The starting design was a 125-residue nanobody set against the small CPxCG-related zinc finger protein, possibly just one domain of it. All the structures and outcomes described here were computed, and none was measured in an assay.

Target sequence: MSDHEELTTCEGCSKPIHNGDRYHRGGDVDLCEECAPDYLDLLVTPNSFTDADGGPLTAETAQAIFDEHIAAGGSAEDKMVSKP

Starting nanobody: QVQLQESGGGLVQAGGSLRLSCAASGGTSSIILVGWFRQAPGKEREFVAASNWDTGTAYYADSVRGRFTISRDNAKNTVYLEMNSLKPEDTAVYYCAATSGGRGSLRSPIFYDFWGQGTQVTVSS

Predicted structure:
């Protein structure tokens, strides 16, 4: 797919997300970087995130993900986004 | 369907304290997060604080951190916002909000599915 092609639509603001954009894929919803959660959202409300089995994320797992992000040099305010 | 009702607003002098209450009813077992927002005239609704319904883990806007405390009475399905060291810029209508499955940031109004009617807080100088 070209970088100009619309990949999906942000569930939060309805704006298009294009190929090559950083975005958050949370289960069956996609969120642009502006609407995406950050790592503080992860710690406060882990049960709004899903694990590999489709169930709500535990506080223990959320803390481990957060700690790994910090250890890798990230910050708590970073948006939880990636490139496709 | 979850219903929320705020109470405890009023007029208070700068430096004073108020405690707001948010009573939740209907379908409350589905709630995962409760928060407080505020809106001054002519301004957008602003995030104040939120708390995880199950664990009590809380997050505060920078403007209120250290002055406001969010808490929950497990037995009453009631969330409180204790406001101390109040300033005139805290004057607003305060809204309680809740979600059963929020998407995105808990600081965004879009995250929340259910809203109360609001309670007025006025802080005089």
């Amino acid at each position: 797919m070209s970088d100009h092609e619309e990949l999906t639509t942000c569930e939060g603001c309805s704006k298009p997300i294009h190929n090559g954009d950083r975005y958050h894929r949370g289960g069956d919803v996609d969120l642009c970087e502006e609407c995406a959660p950050d790592y503080l959202d992860l710690l406060v409300t882990p049960n709004s995130f899903t694990d590999a089995d489709g169930g709500p994320l535990t506080a223990e797992t959320a803390q481990a993900i957060f700690d790994e992000h910090i250890a890798a040099g990230g910050s708590a305010e970073d948006k939880m986004v990636s490139k496709p | 369907q979850v219903q929320l009702q705020e109470s405890g607003g009023g007029l208070v002098q700068a430096g004073g304290s108020l405690r707001l209450s948010c009573a939740a009813s209907g379908g409350t077992s589905s709630i995962i997060l409760v928060g407080w927002f505020r809106q001054a005239p002519g301004k957008e609704r602003e995030f104040v604080a939120a708390s995880n319904w199950d664990t009590g883990t809380a997050y505060y806007a920078d403007s209120v951190r250290g002055r406001f405390t969010i808490s929950r009475d497990n037995a009453k399905n009631t969330v409180y916002l204790e406001m101390n060291s109040l300033k005139p810029e805290d004057t607003a209508v305060y809204y309680c909000a809740a979600t059963s499955g929020g998407r995105g940031s808990l600081r965004s109004p879009i995250f929340y599915d259910f809203w109360g009617q609001g309670t007025q807080v006025t802080v005089s100088s």

Numbering is sequential along each chain and follows no antibody scheme. The nanobody sat mainly on a partly helical stretch of the target, from Asp38 to Ser48. Its CDR1 rested on target Asn47 and Ser48, while CDR2 covered Leu40 and Val44 and hydrogen-bonded to Asn47. CDR3 engaged the target's acidic Asp38 and Asp41, touched Val44 and reached across to Val29.

## Trial 1: p.Asn52Ser

In CDR2, p.Asn52Ser shortened an asparagine that hydrogen-bonded to target Asn47 and the backbone of Val44. The variant ranked worse than the starting design and was dropped. Serine only grazed Val44, probably because its hydroxyl could not reach as far as the amide.

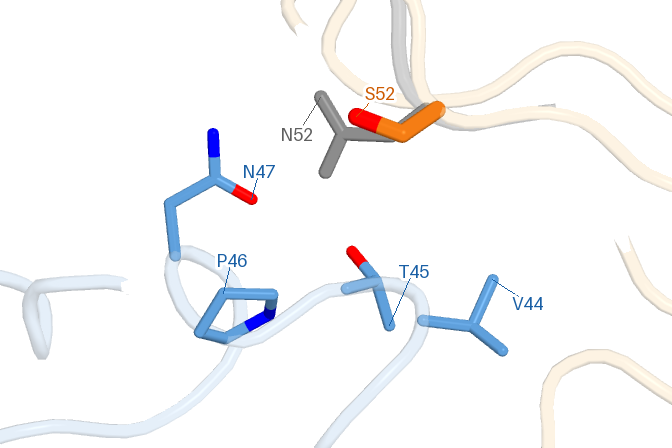
The p.Asn52Ser edit, with the old side chain in gray, the new one in orange and target Val44, Thr45, Pro46 and Asn47 in blue. In every panel, a dashed line is a polar contact in that particular model; the description keeps to bonds found in a majority of the models.

## Trial 2: p.Ile32Val + p.Asn52Gly

The pair p.Ile32Val + p.Asn52Gly removed that same amide and trimmed the CDR1 isoleucine lying against target Asn47 and Ser48. Predicted affinity decreased. Both new residues made only faint contact, although binder Thr55 took over the bond to the target's Val44 backbone. Lost reach was a plausible cause, but the cost could not be divided between the edits.

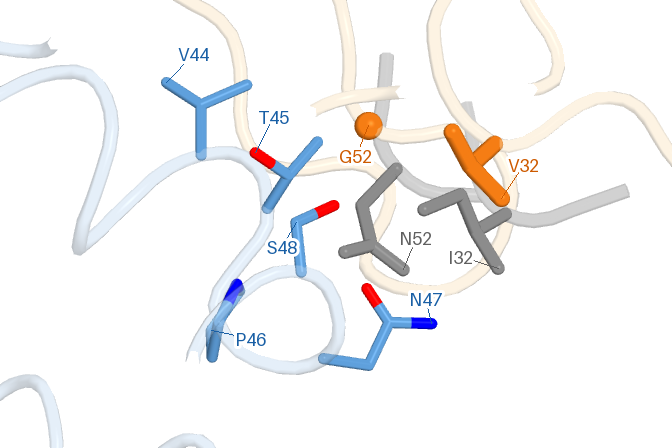
The p.Ile32Val + p.Asn52Gly edits beside target Val44 through Ser48.

## Trial 3: p.Arg103Lys

The CDR3 edit p.Arg103Lys replaced an arginine resting on Val29, in a target loop. It came out ahead in the prediction and was carried forward. Lysine kept both the positive charge and the Val29 contact, so the contacts did not explain the gain.

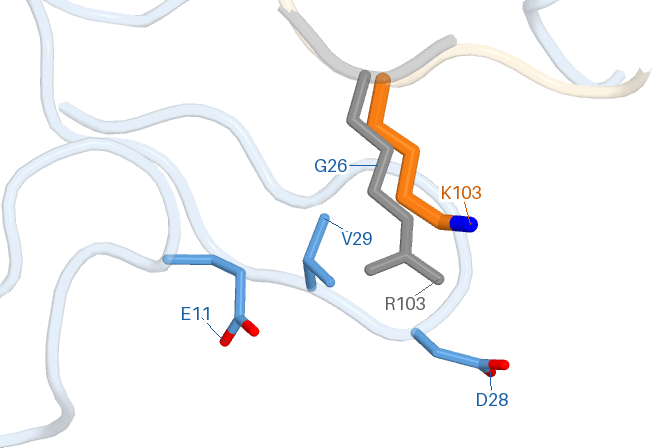
The p.Arg103Lys edit with target Glu11, Gly26, Asp28 and Val29.

## Trial 4: p.Ile32Val + p.Lys103Arg

With p.Ile32Val + p.Lys103Arg, the isoleucine on target Asn47 and Ser48 was shortened again, and the lysine on target Val29 reverted. This ranked far worse than the best design so far. Valine made only glancing contact, while arginine left Val29 to hydrogen-bond with target His24 and the Ser48 backbone. Binder Ser105 and Arg107 lost their bonds to target Asp41, which may have outweighed the new contacts.

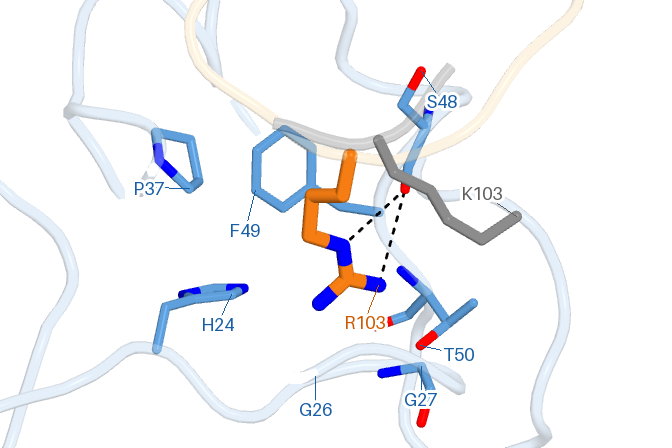
The p.Lys103Arg edit with target residues including His24, Gly26, Ser48 and Phe49.

## Trial 5: p.Ser105Pro

In CDR3, p.Ser105Pro replaced a serine hydrogen-bonded to target Asp41. The result was a much poorer predicted binder. Proline lay against target Cys35 and Ala36, and binder Ile32 and Asn52 lost their hold on target Asn47. Proline has neither a hydroxyl nor a backbone NH, and its ring may also have constrained the loop unfavorably.

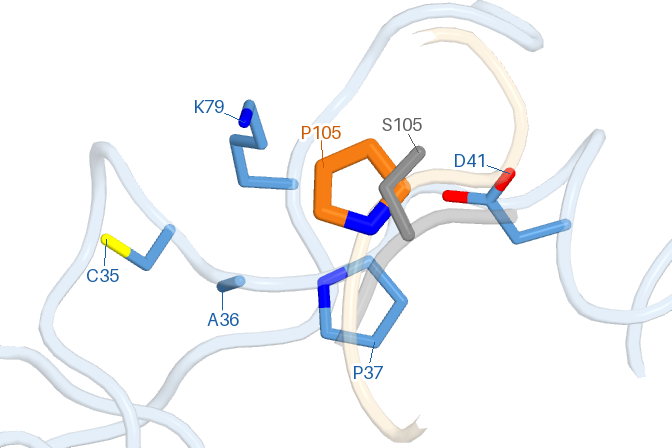
The p.Ser105Pro edit near target Cys35, Ala36, Pro37 and Asp41.

## Trial 6: p.Tyr59Arg

The CDR2 edit p.Tyr59Arg exchanged a ring lying on target Leu40 and Val44 for a long, positive side chain. Predicted affinity increased, and this became the best design so far. Arginine stayed against Leu40 and formed salt bridges with target Asp38 and Asp41, the likely source of the gain.

Elsewhere, binder Ser105 gained a backbone-to-backbone hydrogen bond with target Cys35. The design absorbed several apparent costs: binder Asn52 lost its bond to target Asn47, binder Ser105 and Leu106 lost theirs to Asp41, and binder Arg107 came near the target's similarly charged Lys79.

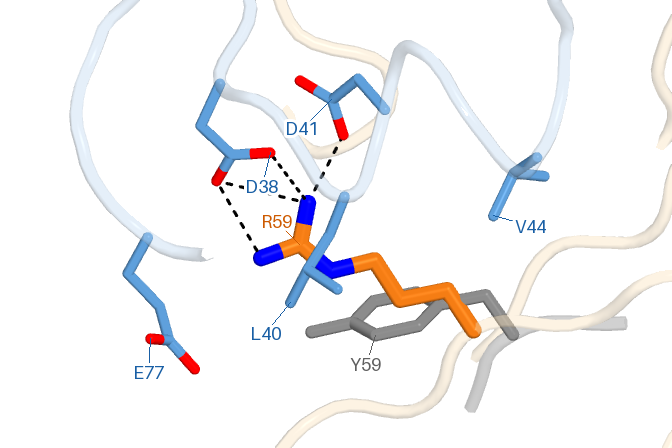
The p.Tyr59Arg edit with target Asp38, Leu40, Asp41 and Val44.

## Trial 7: p.Leu106Phe

Next, p.Leu106Phe enlarged the CDR3 leucine seated on the target's helical Asp41 and Val44. The variant was predicted to bind far more weakly. Phenylalanine touched the same residues, but neighboring binder Ser105 lost its backbone bond to target Cys35, suggesting that the ring fitted only by disturbing the loop.

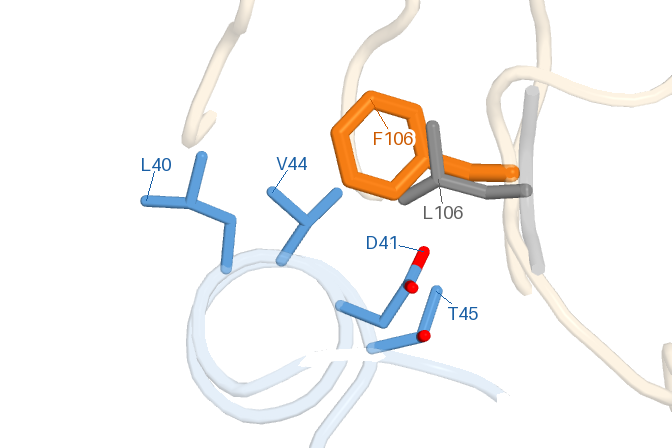
The p.Leu106Phe edit beside target Leu40, Asp41, Val44 and Thr45.

## Trial 8: p.Gly104Met

The edit p.Gly104Met added a side chain where CDR3 skimmed target Leu31, Cys35 through Pro37, and Asp41. It came out behind in the prediction. Methionine settled on Leu31, and binder Lys103 picked up target Gly26 and Ser48. Glycine's small size or backbone freedom may have been worth more than these contacts.

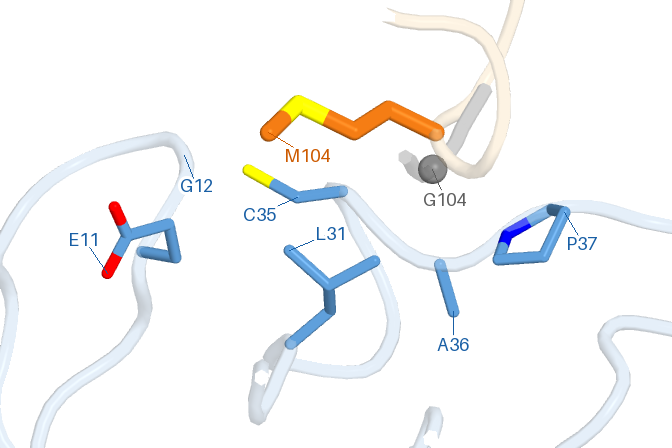
The p.Gly104Met edit with target residues including Leu31, Cys35, Ala36 and Pro37.

## Trial 9: p.Phe111Ile

Further along CDR3, p.Phe111Ile replaced a ring that only brushed target Thr45 and Ser48. Predicted affinity was essentially unchanged, and phenylalanine stayed. Isoleucine found no consistent partner, so the position seemed to contribute little in this design.

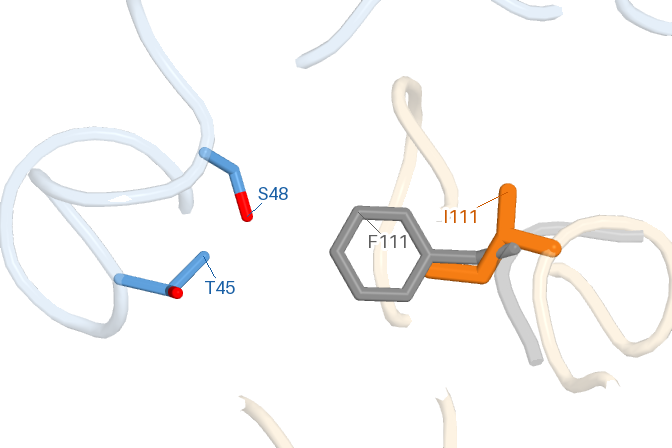
The p.Phe111Ile edit with target Thr45 and Ser48.

## Trial 10: p.Ser105Leu

With p.Ser105Leu, a larger, nonpolar residue replaced the serine whose backbone bonded to that of target Cys35. The design ranked far worse. Leucine lay against target Val29, Leu31 and Pro37, the Cys35 bond disappeared, and the nanobody shifted on the target. As with proline, a nonpolar replacement seemed to unsettle the interface.

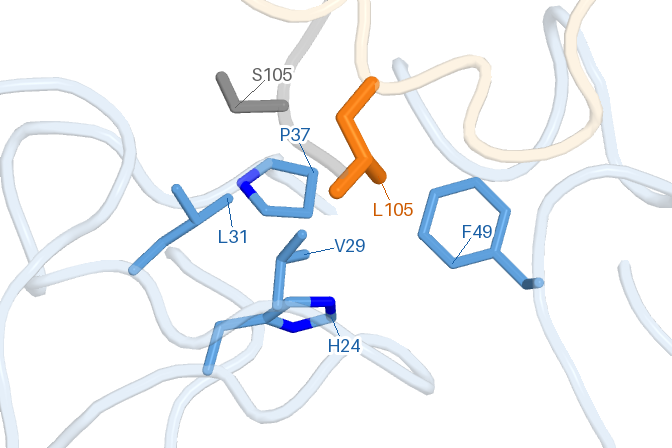
The p.Ser105Leu edit near target Val29, Leu31 and Pro37, with the old binder superimposed on the new pose.

## Trial 11: p.Leu33Ala + p.Gly102Asn

The pair p.Leu33Ala + p.Gly102Asn altered a CDR1 leucine in light contact with target Val44 and Thr45, and a CDR3 glycine just touching target Ser48. The variant was predicted to bind more tightly, and both edits were kept. Alanine only brushed Thr45, while the new asparagine's backbone hydrogen-bonded to Ser48. Binder Arg59 now reached Val44, and binder Leu106 recovered its backbone bond to target Asp41. The loops may have seated better, though neither edit could be credited alone.

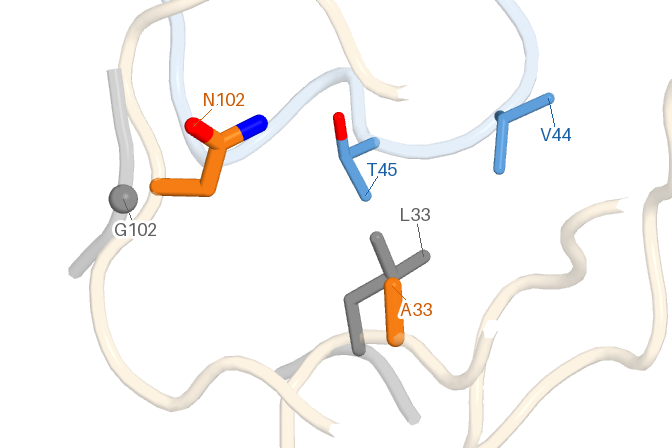
The p.Leu33Ala + p.Gly102Asn edits with target Val44 and Thr45.

## Trial 12: p.Ile110Ser

In CDR3, p.Ile110Ser put a small polar residue in place of an isoleucine covering target Gly12. This was a poorer predicted binder than the best design so far. Serine scarcely reached Gly12, so the likely cost was lost nonpolar contact with that loop.

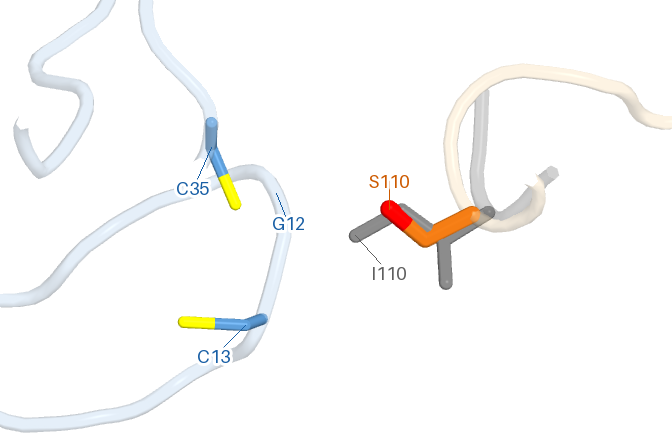
The p.Ile110Ser edit beside target Gly12, Cys13 and Cys35.

## Trial 13: p.Arg59Tyr + p.Phe111Tyr

The edits p.Arg59Tyr + p.Phe111Tyr replaced the arginine bridging target Asp38 and Asp41 and the phenylalanine, which by now lay on target Gly12, Leu31 and Cys35. Predicted affinity decreased sharply. Binder Tyr59 hydrogen-bonded to Asp41 but offered no charge, and binder Tyr111 retained only Leu31. Both losses could have contributed.

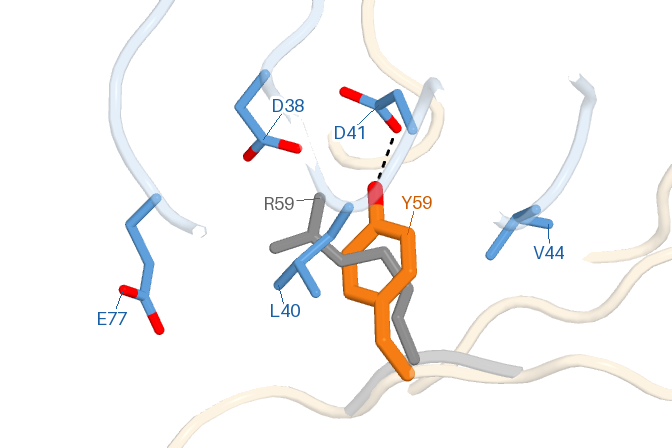
The p.Arg59Tyr edit with target Asp38, Leu40, Asp41 and Val44.

## Trial 14: p.Leu106Gly

With p.Leu106Gly, CDR3 gave up the side chain resting on target Asp41 and Val44. The design came out far behind in the prediction. Glycine hardly touched the target, the backbone bond to Asp41 was lost, and the nanobody changed position. The leucine had probably anchored the loop on the helix.

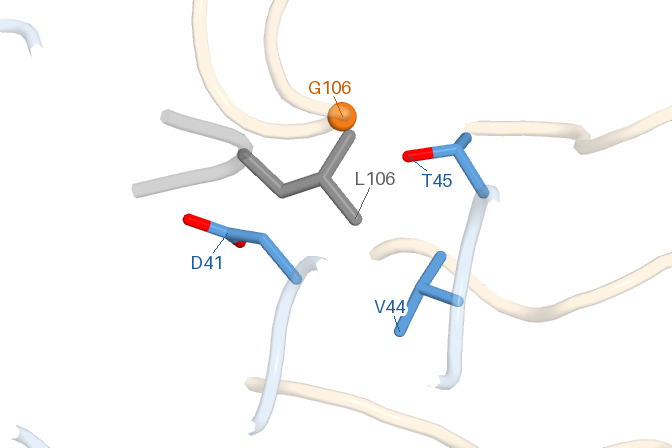
The p.Leu106Gly edit beside target Asp41, Val44 and Thr45.

## Trial 15: p.Leu106Lys

The edit p.Leu106Lys swapped the same leucine, on target Asp41 and Val44, for a flexible, charged chain. It ranked worse. Lysine kept the backbone bond to Asp41 and hydrogen-bonded to target Thr45, but left Val44 and formed no salt bridge. Its aliphatic stem may have partly substituted for leucine, making the penalty smaller than with glycine or phenylalanine.

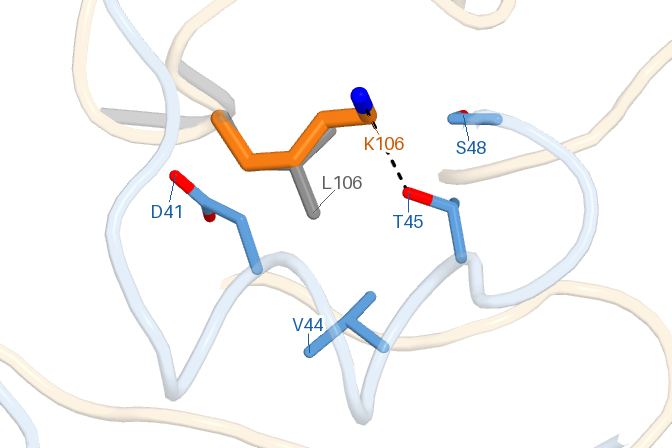
The p.Leu106Lys edit with target Asp41, Val44, Thr45 and Ser48.

## Trial 16: p.Arg59His + p.Lys103Ser

Together, p.Arg59His + p.Lys103Ser replaced the arginine paired with target Asp38 and Asp41 and the lysine on target Val29. The variant was predicted to bind much more weakly. Histidine, usually neutral, kept target Leu40 and Val44 but offered Asp41 only a hydrogen bond, and serine lost Val29. Removing positive charge against an acidic target was a likely cause, though the edits were not separated.

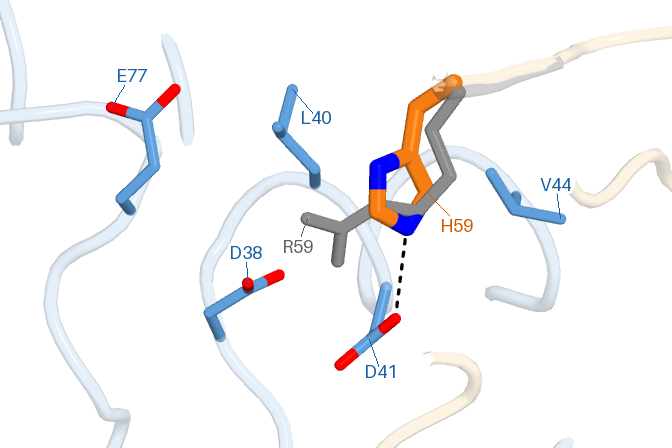
The p.Arg59His edit near target Asp38, Leu40, Asp41 and Val44.

## Trial 17: p.Arg59Ile + p.Phe111Trp

The pair p.Arg59Ile + p.Phe111Trp changed the same salt-bridging arginine and enlarged the ring on target Gly12, Leu31 and Cys35. It ranked far worse. Isoleucine held only target Leu40 and Val44, tryptophan held only Leu31, and binder Ser105 lost its bond to Cys35. The missing salt bridges were again a plausible cause, with the larger ring possibly adding to the cost.

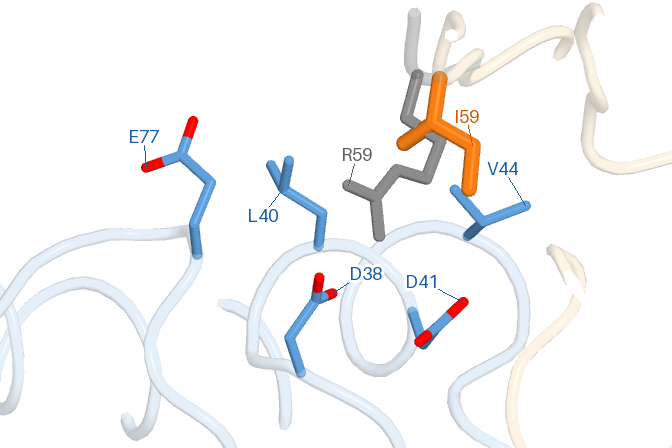
The p.Arg59Ile edit with target Asp38, Leu40, Asp41 and Val44.

## The resulting design

The best design overall came from trial 11 and carried p.Leu33Ala + p.Tyr59Arg + p.Gly102Asn + p.Arg103Lys. It ranked far better than the start, and its interface was predicted with confidence.

Final nanobody: QVQLQESGGGLVQAGGSLRLSCAASGGTSSIIAVGWFRQAPGKEREFVAASNWDTGTARYADSVRGRFTISRDNAKNTVYLEMNSLKPEDTAVYYCAATSGNKGSLRSPIFYDFWGQGTQVTVSS

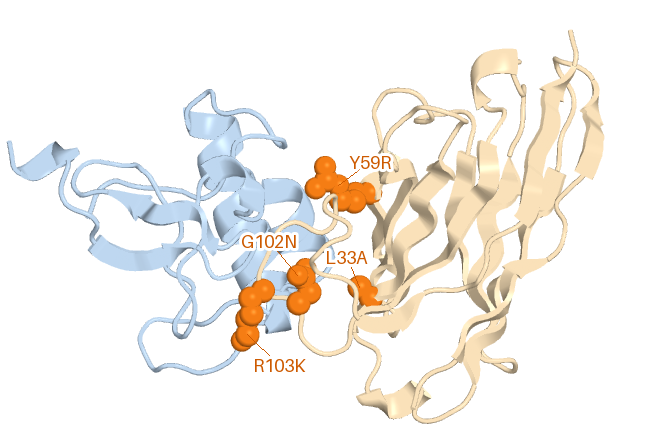
The whole final complex, with the target in pale blue, the binder in pale orange and the side chains that differ from the start as orange spheres.

## What the predictions favored

The predictions favored a binder that met both the charge of target Asp38 and Asp41 and the nonpolar surface of Leu40 and Val44. Arginine at binder position 59 did both, supported by binder Arg107 on Asp38. Every later variant lacking Arg59 ranked far worse, although each carried a second edit. At binder position 106, a medium-sized aliphatic leucine did better than an aromatic ring, a charge or no side chain.

Around that core, the preferred binder residues were Asn52, whose amide reached the target's Val44 backbone, a small, polar Ser105 beside target Cys35, and a nonpolar Ile110 over target Gly12. Lysine outranked arginine at binder position 103, while binder Ala33 and Asn102 were supported only as a pair. The evidence for binder Phe111 was weaker, since isoleucine matched it before the ring took up its final contacts.

The changes to avoid were shortening binder positions 52 or 110, removing the charge at 59, replacing the leucine at 106, and placing larger or rigid nonpolar residues at 104 or 105, where new contacts still came with lower predicted affinity.